# Sequence replacements in a nanobody directed at the phosphocarrier protein NPr

The target is the phosphocarrier protein NPr from Planctomyces sp. SH-PL14; the binder is a nanobody, and residues are numbered sequentially along each chain.

Target sequence: MSETMTLNRTVTVVNENGLHMIPCSLMVRLIKDFQGDVRLSNGQHEADCKSMFDLLQLAAAPGTTLSLTVTGEQAEIMAEQISRFFENGFKLES

Starting nanobody sequence: QVQLVETGGGLVQPGGSLRLSCTASGFTIKDDWVTWYRQAPGKQRELVAVIGPDGDETNYTDSVRGRFTISRDNTKNMVYLQMNSLKPEDTAVYYCNVGDYDSWGQGTQVTVSS

Computed backbone of the complex, before any changes:
């Protein structure tokens, strides 16, 4: 039986230029086939991570800590992938 | 030299229209997302519109939805913002941005005044 899970994690922007247009576009691509919901919040605004507009409006600077919420089947795998994406400074692993 | 140049601003009456252009030189915008931002006096720069590399992923801030249309012509290395039904609240300097948020040009002034 499949179950929907909700996971909450904290991620930190570690790259020099922050959550700018290139990382946002890569995140949209990373998430686009995920059959669930992915949200980032800076405490004031909440972004749907499938929305380029929402991600750009976060305008997260280097050192910003964001709340990541992932809901769906295989949410743990998706949350791990996003956490590594942040930890690697928005570089996709080869 | 990588540059972005915004043109097409001006003084227009409420209800009028303007078409802004963003021209990139020194690089090709074909595979990049492009944004328009605006900044009114005394306010922070705000996101207005976004368009994806293929031209079919567009979105707008609520206050301009249905009035503004973002488009691109990759063969001319240009992006446009068609602004219809202009209101005094649309008065601002408008900037385009491509692929990197620190690539700001000088912007183009839009003034909507009776």
């Amino acid at each position: 039986m499949s179950e929907t899970m909700t996971l909450n994690r904290t991620v930190t922007v570690v790259n020099e230029n922050g959550l700018h247009m290139i990382p946002c576009s890569l995140m949209v691509r990373l998430i686009k086939d995920f059959q669930g919901d992915v949200r980032l919040s800076n405490g004031q605004h909440e972004a749907d991570c499938k929305s380029m507009f929402d991600l750009l409006q976060l305008a997260a600077a280097p050192g910003t800590t964001l709340s990541l919420t992932v809901t769906g089947e295989q949410a743990e795998i998706m949350a791990e992938q996003i956490s590594r994406f942040f930890e690697n400074g928005f570089k996709l692993e080869s | 030299q990588v540059q972005l140049v915004e043109t097409g601003g001006g003084l227009v009456q409420p209800g009028g229209s303007l078409r802004l252009s963003c021209t990139a030189s020194g690089f090709t915008i074909k595979d990049d997302w492009v944004t328009w931002y605006r900044q009114a006096p005394g306010k922070q720069r705000e996101l207005v519109a976004v368009i994806g590399p293929d031209g079919d992923e567009t979105n707008y801030t609520d206050s301009v939805r249905g009035r503004f249309t973002i488009s691109r012509d990759n063969t001319k290395n240009m992006v446009y913002l068609q602004m219809n039904s202009l209101k005094p609240e649309d008065t601002a300097v408008y900037y385009c941005n491509v692929g990197d948020y620190d690539s700001w040009g000088q912007g183009t002034q839009v003034t909507v005044s009776s």

Every structure and every binding outcome described here is computed, not measured.

## 1. Gly52→Ser + Asp102→Leu

Assuming the binder acquires Gly52→Ser + Asp102→Leu, its complex with the target is predicted to be more stable, and both replacements are carried forward. Gly52 lies in CDR2 and has no lasting contact with the target, and Ser52 has none either. Asp102, in CDR3, also starts without a contact, whereas Leu102 lightly touches the target's Asn17 and His20. Exchanging a charged side chain for a hydrophobic one may favor this contact, but the two replacements arrive together and their shares cannot be separated.

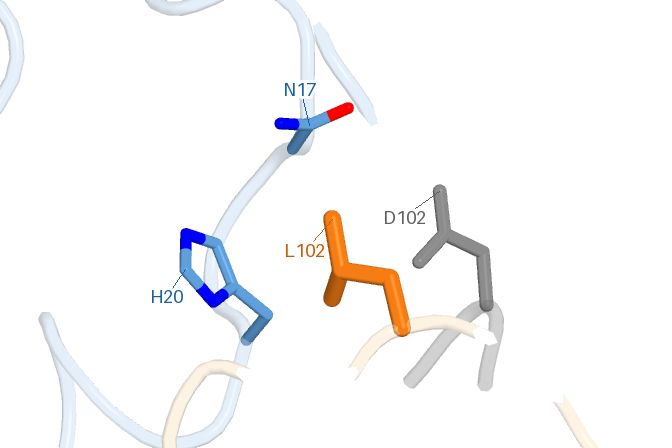
Asp102→Leu in close-up, with the old side chain in gray, the new one in orange and the target's Asn17 and His20 in blue. Each close-up shows one of several predicted models, with close polar atoms joined by dashes; the text follows the consensus of the predictions, so the two can differ.

## 2. Asp32→Tyr

Carrying Asp32→Tyr, the binder is predicted to be weaker than the running best, which stays unchanged. Residue 32 is in CDR1. Neither the small, negatively charged Asp nor the large aromatic Tyr makes a lasting contact with the target in this background, so the contacts do not explain the loss.

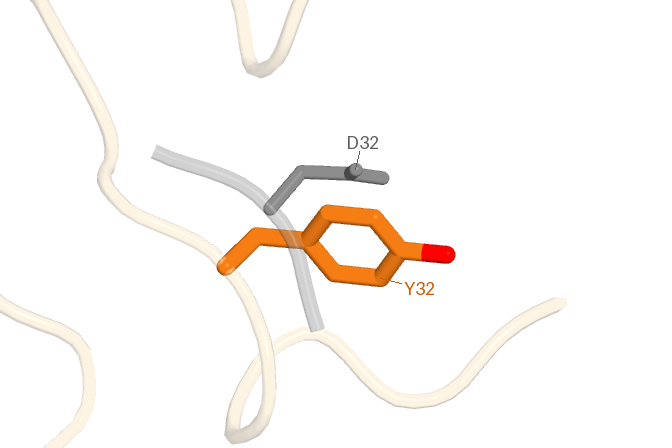
Asp32→Tyr in close-up, with no target residue near enough to be drawn.

## 3. Gly99→Asn + Asp100→Leu

With Gly99→Asn + Asp100→Leu on the binder, predicted binding goes down against the running best, and neither replacement is kept. Both residues sit in CDR3, facing the target's helix residues Met21 and Ile22. Gly99 only grazes these two, while Asn99 rests firmly against both. Asp100 starts in firm contact with Ile22, and Leu100 keeps only a marginal touch. One contact grows as its neighbor shrinks, and this step alone cannot say which replacement is responsible for the loss.

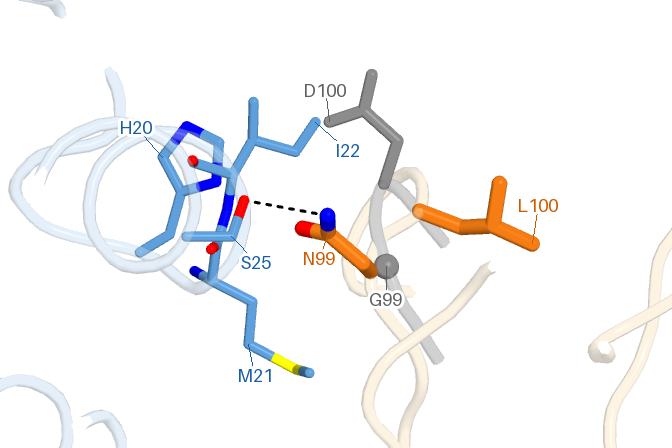
Gly99→Asn and Asp100→Leu in close-up, with the target's His20, Met21, Ile22 and Ser25.

## 4. Trp33→Phe

Predicted binding to the target under Trp33→Phe is impaired, so Trp33 stays. In the running best, this CDR1 residue packs against two target methionines, Met21 and Met52. Phe33 holds on to Met52 but loses Met21. Phe is aromatic too, but smaller, and probably covers less of the hydrophobic surface that the methionines offer.

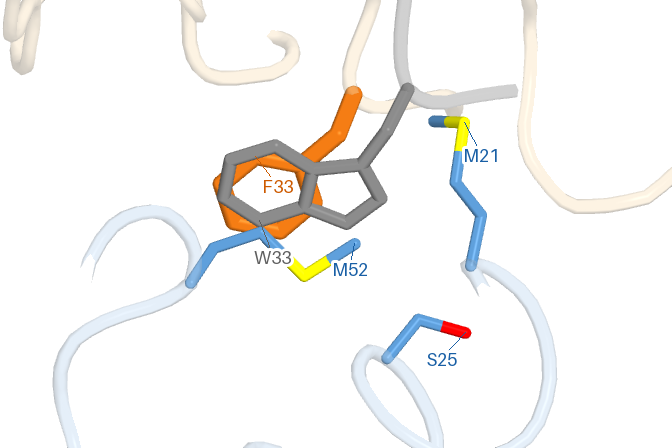
Trp33→Phe in close-up, with the target's Met21, Ser25 and Met52.

## 5. Gly99→Arg

The binder is changed by Gly99→Arg, and what follows for binding is, by prediction, no net effect; the running best keeps Gly99. The light touch of Gly99 on the target's Met21 and Ile22 disappears, and Arg99 forms no lasting contact of its own. Its neighbor Asp100 gains contacts with the target's His20 and Met21, including a side-chain hydrogen bond to the backbone of Met21. These gains may offset what position 99 gives up.

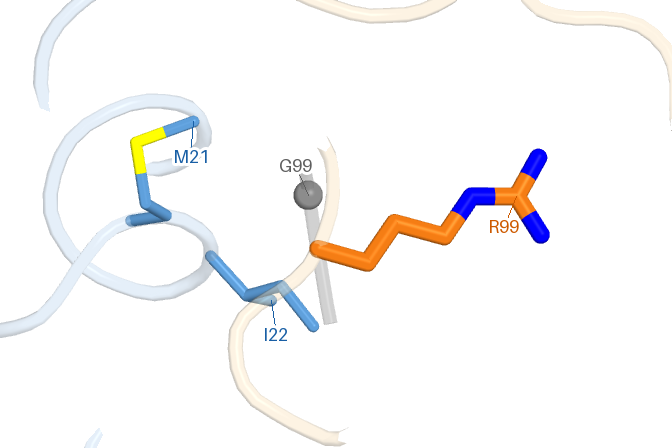
Gly99→Arg in close-up, with the target's Met21 and Ile22.

## 6. Trp33→Gly

The effect of Trp33→Gly on target engagement is predicted to be a large reduction relative to the running best, and the replacement is dropped. Trp33 packs on the target's Met21 and Met52; Gly33 has no side chain with which to do so. The model no longer places the binder reliably, so no new contacts can be read. The result fits a need for a large aromatic side chain here.

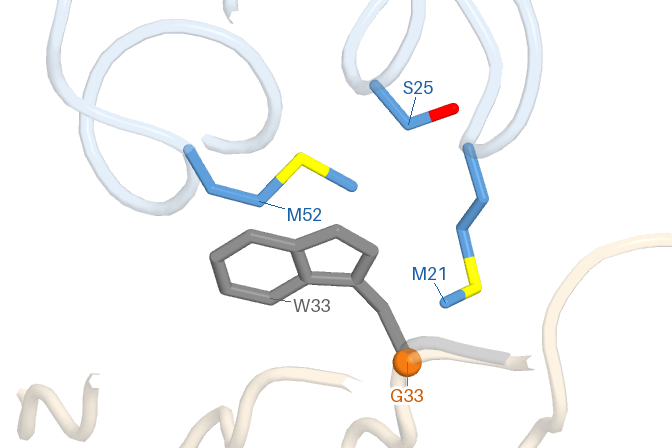
Trp33→Gly in close-up, laid onto the earlier design's pose, with the target's Met21, Ser25 and Met52.

## 7. Asp100→Leu

Assuming the binder acquires Asp100→Leu alone, its complex with the target is predicted to be less stable, and Asp100 stays. Both Asp100 and Leu100 pack on the target's Ile22, so the listed contacts do not account for the loss. What does change is the charge: the negative side chain of this CDR3 residue may contribute something that the contacts do not capture.

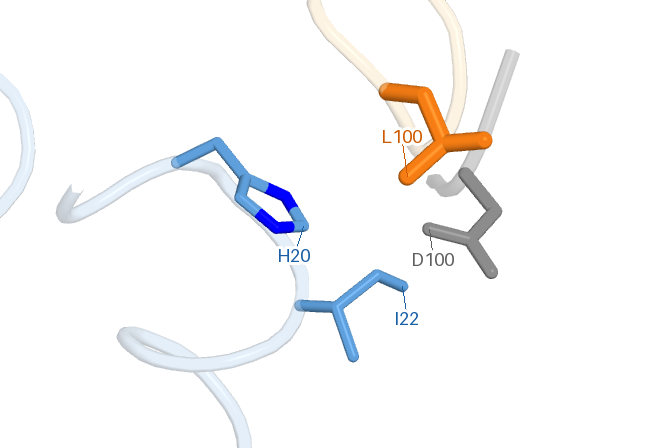
Asp100→Leu in close-up, with the target's His20 and Ile22.

## 8. Val50→Ser + Asp100→Leu

Carrying Val50→Ser + Asp100→Leu, the binder is predicted to be far weaker than the running best, which is retained. Val50, in CDR2, packs on the target's Phe53, and Asp100 on Ile22. With both replaced, the modelled complex has no dependable pose from which to read contacts. Asp100→Leu alone costs less than this, which suggests that Ser50 adds to the damage. Ser is more polar than Val and probably a poorer partner for an aromatic ring.

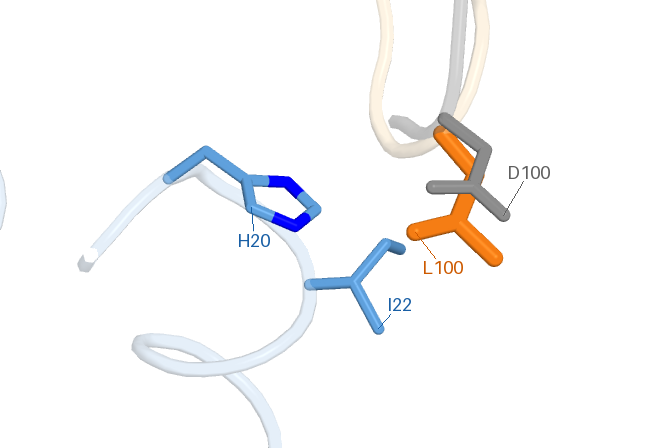
Asp100→Leu from this double replacement in close-up, laid onto the earlier design's pose, with the target's His20 and Ile22.

## 9. Trp33→Tyr

With Trp33→Tyr on the binder, predicted binding is down against the running best, and Trp33 again stays. Tyr33 retains the contact with the target's Met52 but not the one with Met21, the same pattern seen with Phe33. Since both smaller aromatics fall short, the size of Trp is the likelier reason than aromaticity alone.

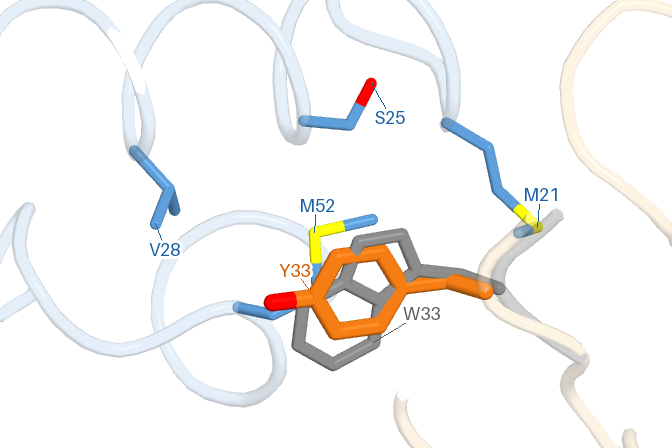
Trp33→Tyr in close-up, with the target's Met21, Ser25, Val28 and Met52.

## 10. Val50→Phe

Predicted binding to the target under Val50→Phe is severely impaired, and Val50 is kept. Val50 packs on the target's Phe53 from CDR2. Phe50 is also hydrophobic but considerably larger, and the model finds no trustworthy placement for the binder carrying it. The space at this position is probably too limited for the added bulk.

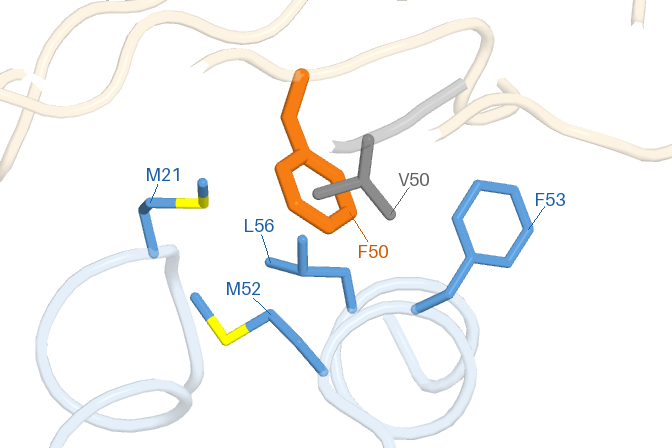
Val50→Phe in close-up, with the target's Met21, Met52, Phe53 and Leu56.

## 11. Gly99→Pro + Asp100→Lys

The binder is changed by Gly99→Pro + Asp100→Lys, and what follows for binding is a predicted impairment; neither replacement is adopted. Pro99 makes firmer contact with the target than Gly99 does, reaching Met21, Ile22 and Ser25. Lys100, in contrast, has no lasting contact, and Asp100's packing on Ile22 is lost. Reversing the charge at position 100 may be harmful, though the pairing leaves the blame undivided.

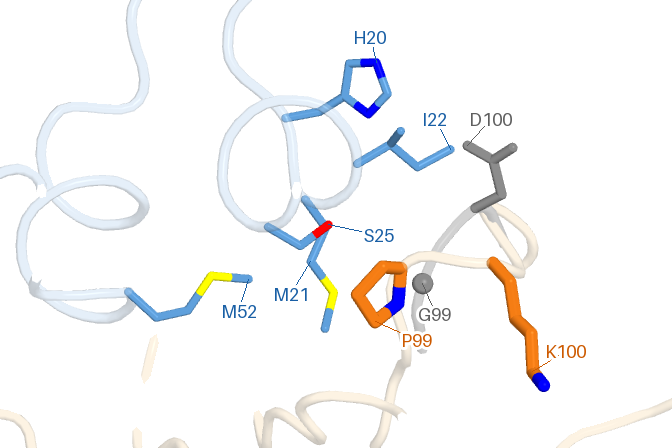
Gly99→Pro and Asp100→Lys in close-up, with the target's His20, Met21, Ile22, Ser25 and Met52.

## 12. Asn59→Arg

The effect of Asn59→Arg on target engagement is predicted to be a large reduction relative to the running best, and Asn59 remains. This CDR2 residue packs on the target's Phe53. Arg59 is longer and positively charged, and the binder carrying it has no reliable modelled pose. Its extra size and charge are probably poorly accommodated beside Phe53.

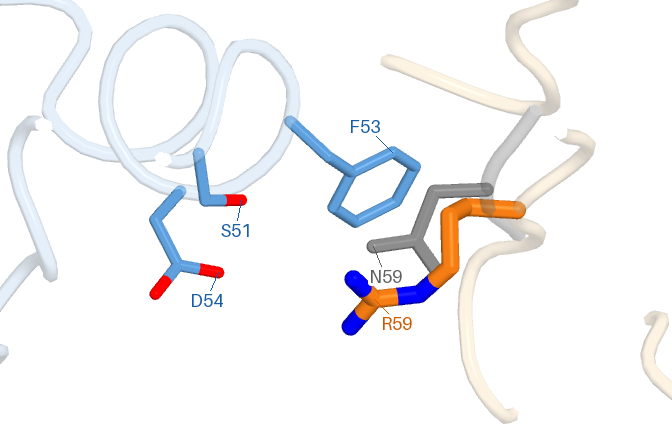
Asn59→Arg in close-up, with the target's Ser51, Phe53 and Asp54.

## 13. Val34→Gly

Assuming the binder acquires Val34→Gly, its complex with the target is predicted to be more stable, and Gly34 joins the running best. Neither Val34 nor Gly34, in CDR1, has a lasting contact with the target. The change appears elsewhere: the binder's Thr61, a framework residue, now packs on the target's Phe53. Removing the side chain at position 34 may let the binder settle slightly differently, an indirect effect that the contacts only hint at.

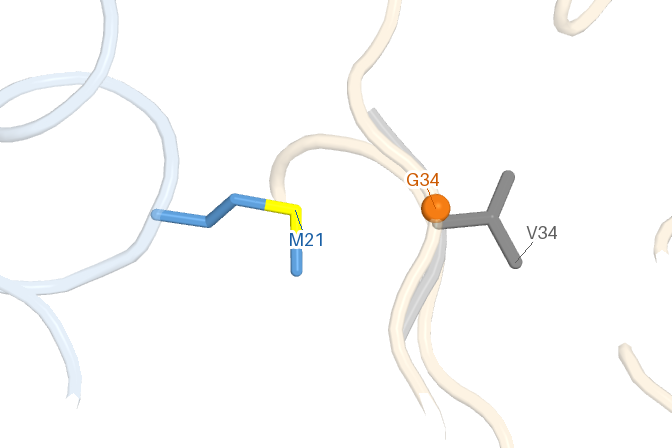
Val34→Gly in close-up, with the target's Met21.

## 14. Lys30→Glu

Carrying Lys30→Glu, the binder is predicted to be no different from the running best, which keeps Lys30. Position 30, in CDR1, has no lasting contact with the target before or after the replacement. Even a full reversal of charge appears to matter little here, as might be expected of a residue away from the interface.

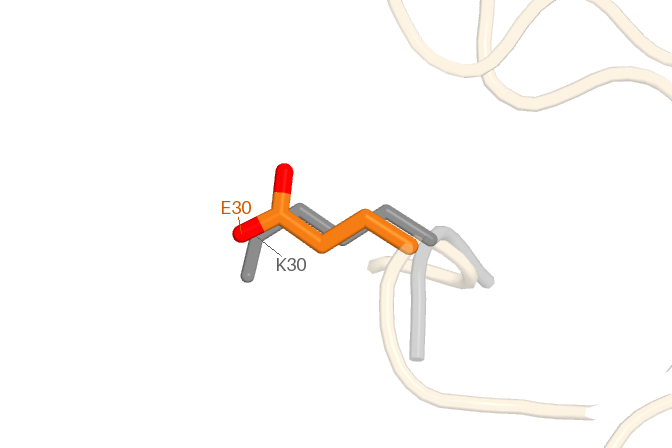
Lys30→Glu in close-up, with no target residue near enough to be drawn.

## 15. Asp32→Tyr

With Asp32→Tyr on the binder, now in the Gly34 background, predicted binding is up against the running best, and Tyr32 is carried forward. Asp32 makes only slight contact with the target's Ile22, whereas Tyr32 packs firmly on it. An aromatic ring is a more natural partner than a charged group for this hydrophobic residue. The same replacement was predicted to be harmful when position 34 was Val and Tyr32 made no contact, so its value seems to depend on the surrounding sequence.

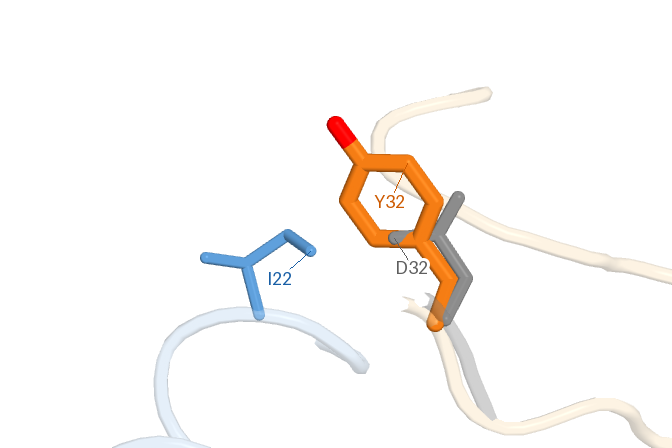
Asp32→Tyr in close-up, with the target's Ile22.

## 16. Lys30→Glu

Predicted binding to the target under Lys30→Glu is preserved in the Tyr32 background as well, and the running best is unchanged. Neither Lys30 nor Glu30 has a lasting contact with the target. The repeat agrees with the earlier result: charge at this CDR1 position seems to have little influence.

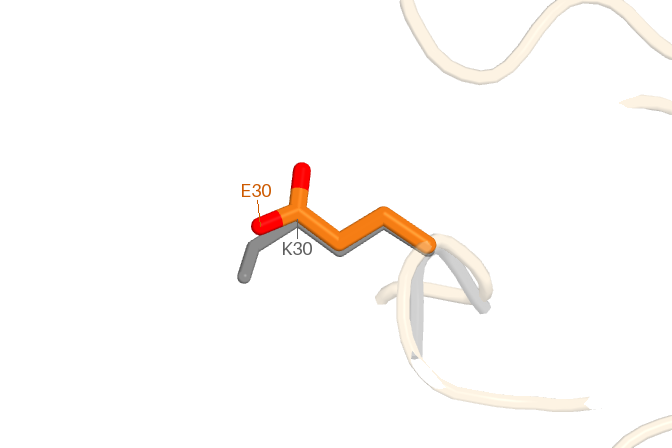
Lys30→Glu in close-up, with no target residue near enough to be drawn.

## 17. Glu57→Asp

The binder is changed by Glu57→Asp, and what follows for binding is, by prediction, no net effect; Glu57 stays. This CDR2 residue lacks a lasting contact with the target in either form, and the replacement preserves its negative charge. Elsewhere, the binder's Trp33 gains a contact with the target's Ser25, and Leu47 gains one with Gln57, without a visible benefit.

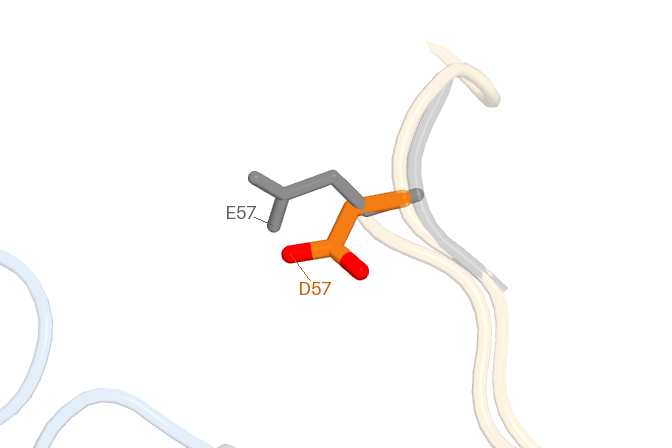
Glu57→Asp in close-up, with no target residue near enough to be drawn.

## 18. Thr58→Ile

The effect of Thr58→Ile on target engagement is predicted to be negligible relative to the running best, which keeps Thr58. Neither side chain at this CDR2 position has a lasting contact with the target. Added hydrophobicity probably brings little where it meets no partner.

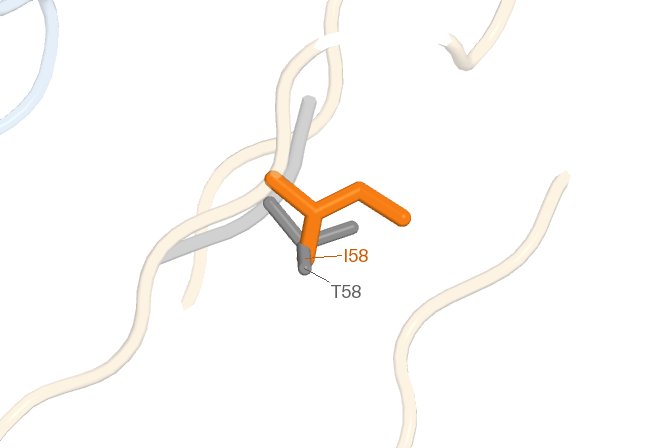
Thr58→Ile in close-up, with no target residue near enough to be drawn.

## 19. Val50→Pro + Gly99→Ala

Assuming the binder acquires Val50→Pro + Gly99→Ala, its complex with the target is predicted to be less stable, and neither replacement is kept. Pro50 still packs on the target's Phe53, and Ala99 touches Met21 and Ile22 as lightly as Gly99 does. Trp33, Leu47 and Asp100 even gain contacts, with the target's Ser25, Gln57 and His20 respectively. The contacts therefore do not explain the loss, nor do they assign it to either replacement.

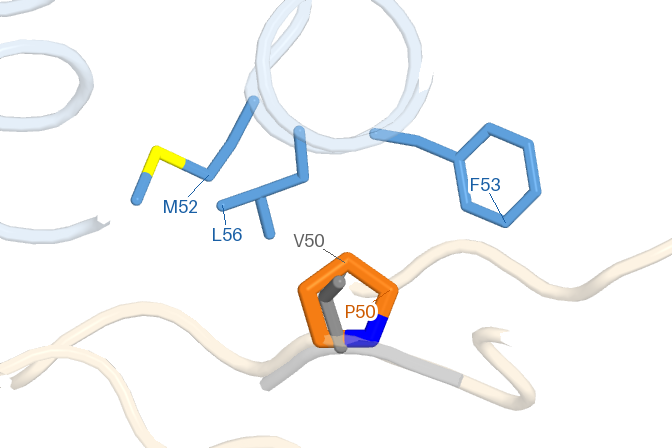
Val50→Pro in close-up, with the target's Met52, Phe53 and Leu56.

## Final design

The overall best design carries Asp32→Tyr, Val34→Gly, Gly52→Ser and Asp102→Leu. It is predicted to bind far better than the starting nanobody, with moderate confidence in the modelled interface.

Final nanobody sequence: QVQLVETGGGLVQPGGSLRLSCTASGFTIKDYWGTWYRQAPGKQRELVAVISPDGDETNYTDSVRGRFTISRDNTKNMVYLQMNSLKPEDTAVYYCNVGDYLSWGQGTQVTVSS

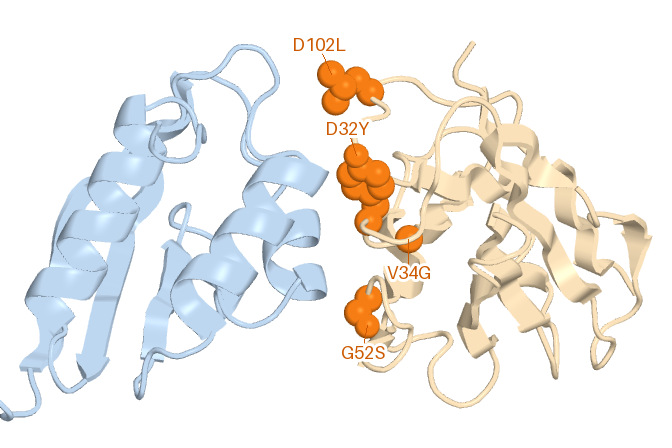
The whole final complex, with the target in pale blue, the binder in pale orange and the side chains that differ from the start as orange spheres.

## What this target wants from a binder

The predictions favor a largely hydrophobic binding surface that meets the target's Met21, Ile22, Met52, Phe53 and Leu56. Position 33 calls for Trp, which packs on Met52 in the final model; Phe and Tyr are predicted to be weaker and Gly far weaker. Position 50 favors the compact, hydrophobic Val against Phe53. Phe is strongly disfavored there, Ser probably so, and Pro did poorly only in company with another replacement. Asn59 also meets Phe53, and the long, charged Arg is best avoided in its place.

In CDR3, Asp100 is worth keeping: Leu alone is predicted to weaken binding, and Lys did so alongside Pro99. Gly99 tolerates Arg, while Asn, Pro and Ala were seen only in losing pairs. Leu102 reaches Asn17 and His20, though its benefit was never separated from that of Ser52. Tyr32 suits Ile22, but only with Gly34 in place. Thr35, Leu47 and Thr61 also line the modelled interface, packing on Met21, on Phe53 with Leu56, and on Phe53, but no replacement tested them.

Positions 30, 57 and 58 lie outside the lasting contacts, and the replacements seen there leave predicted binding unchanged. More broadly, extra contacts did not always bring a predicted gain, so a contact count alone is a poor guide to this target.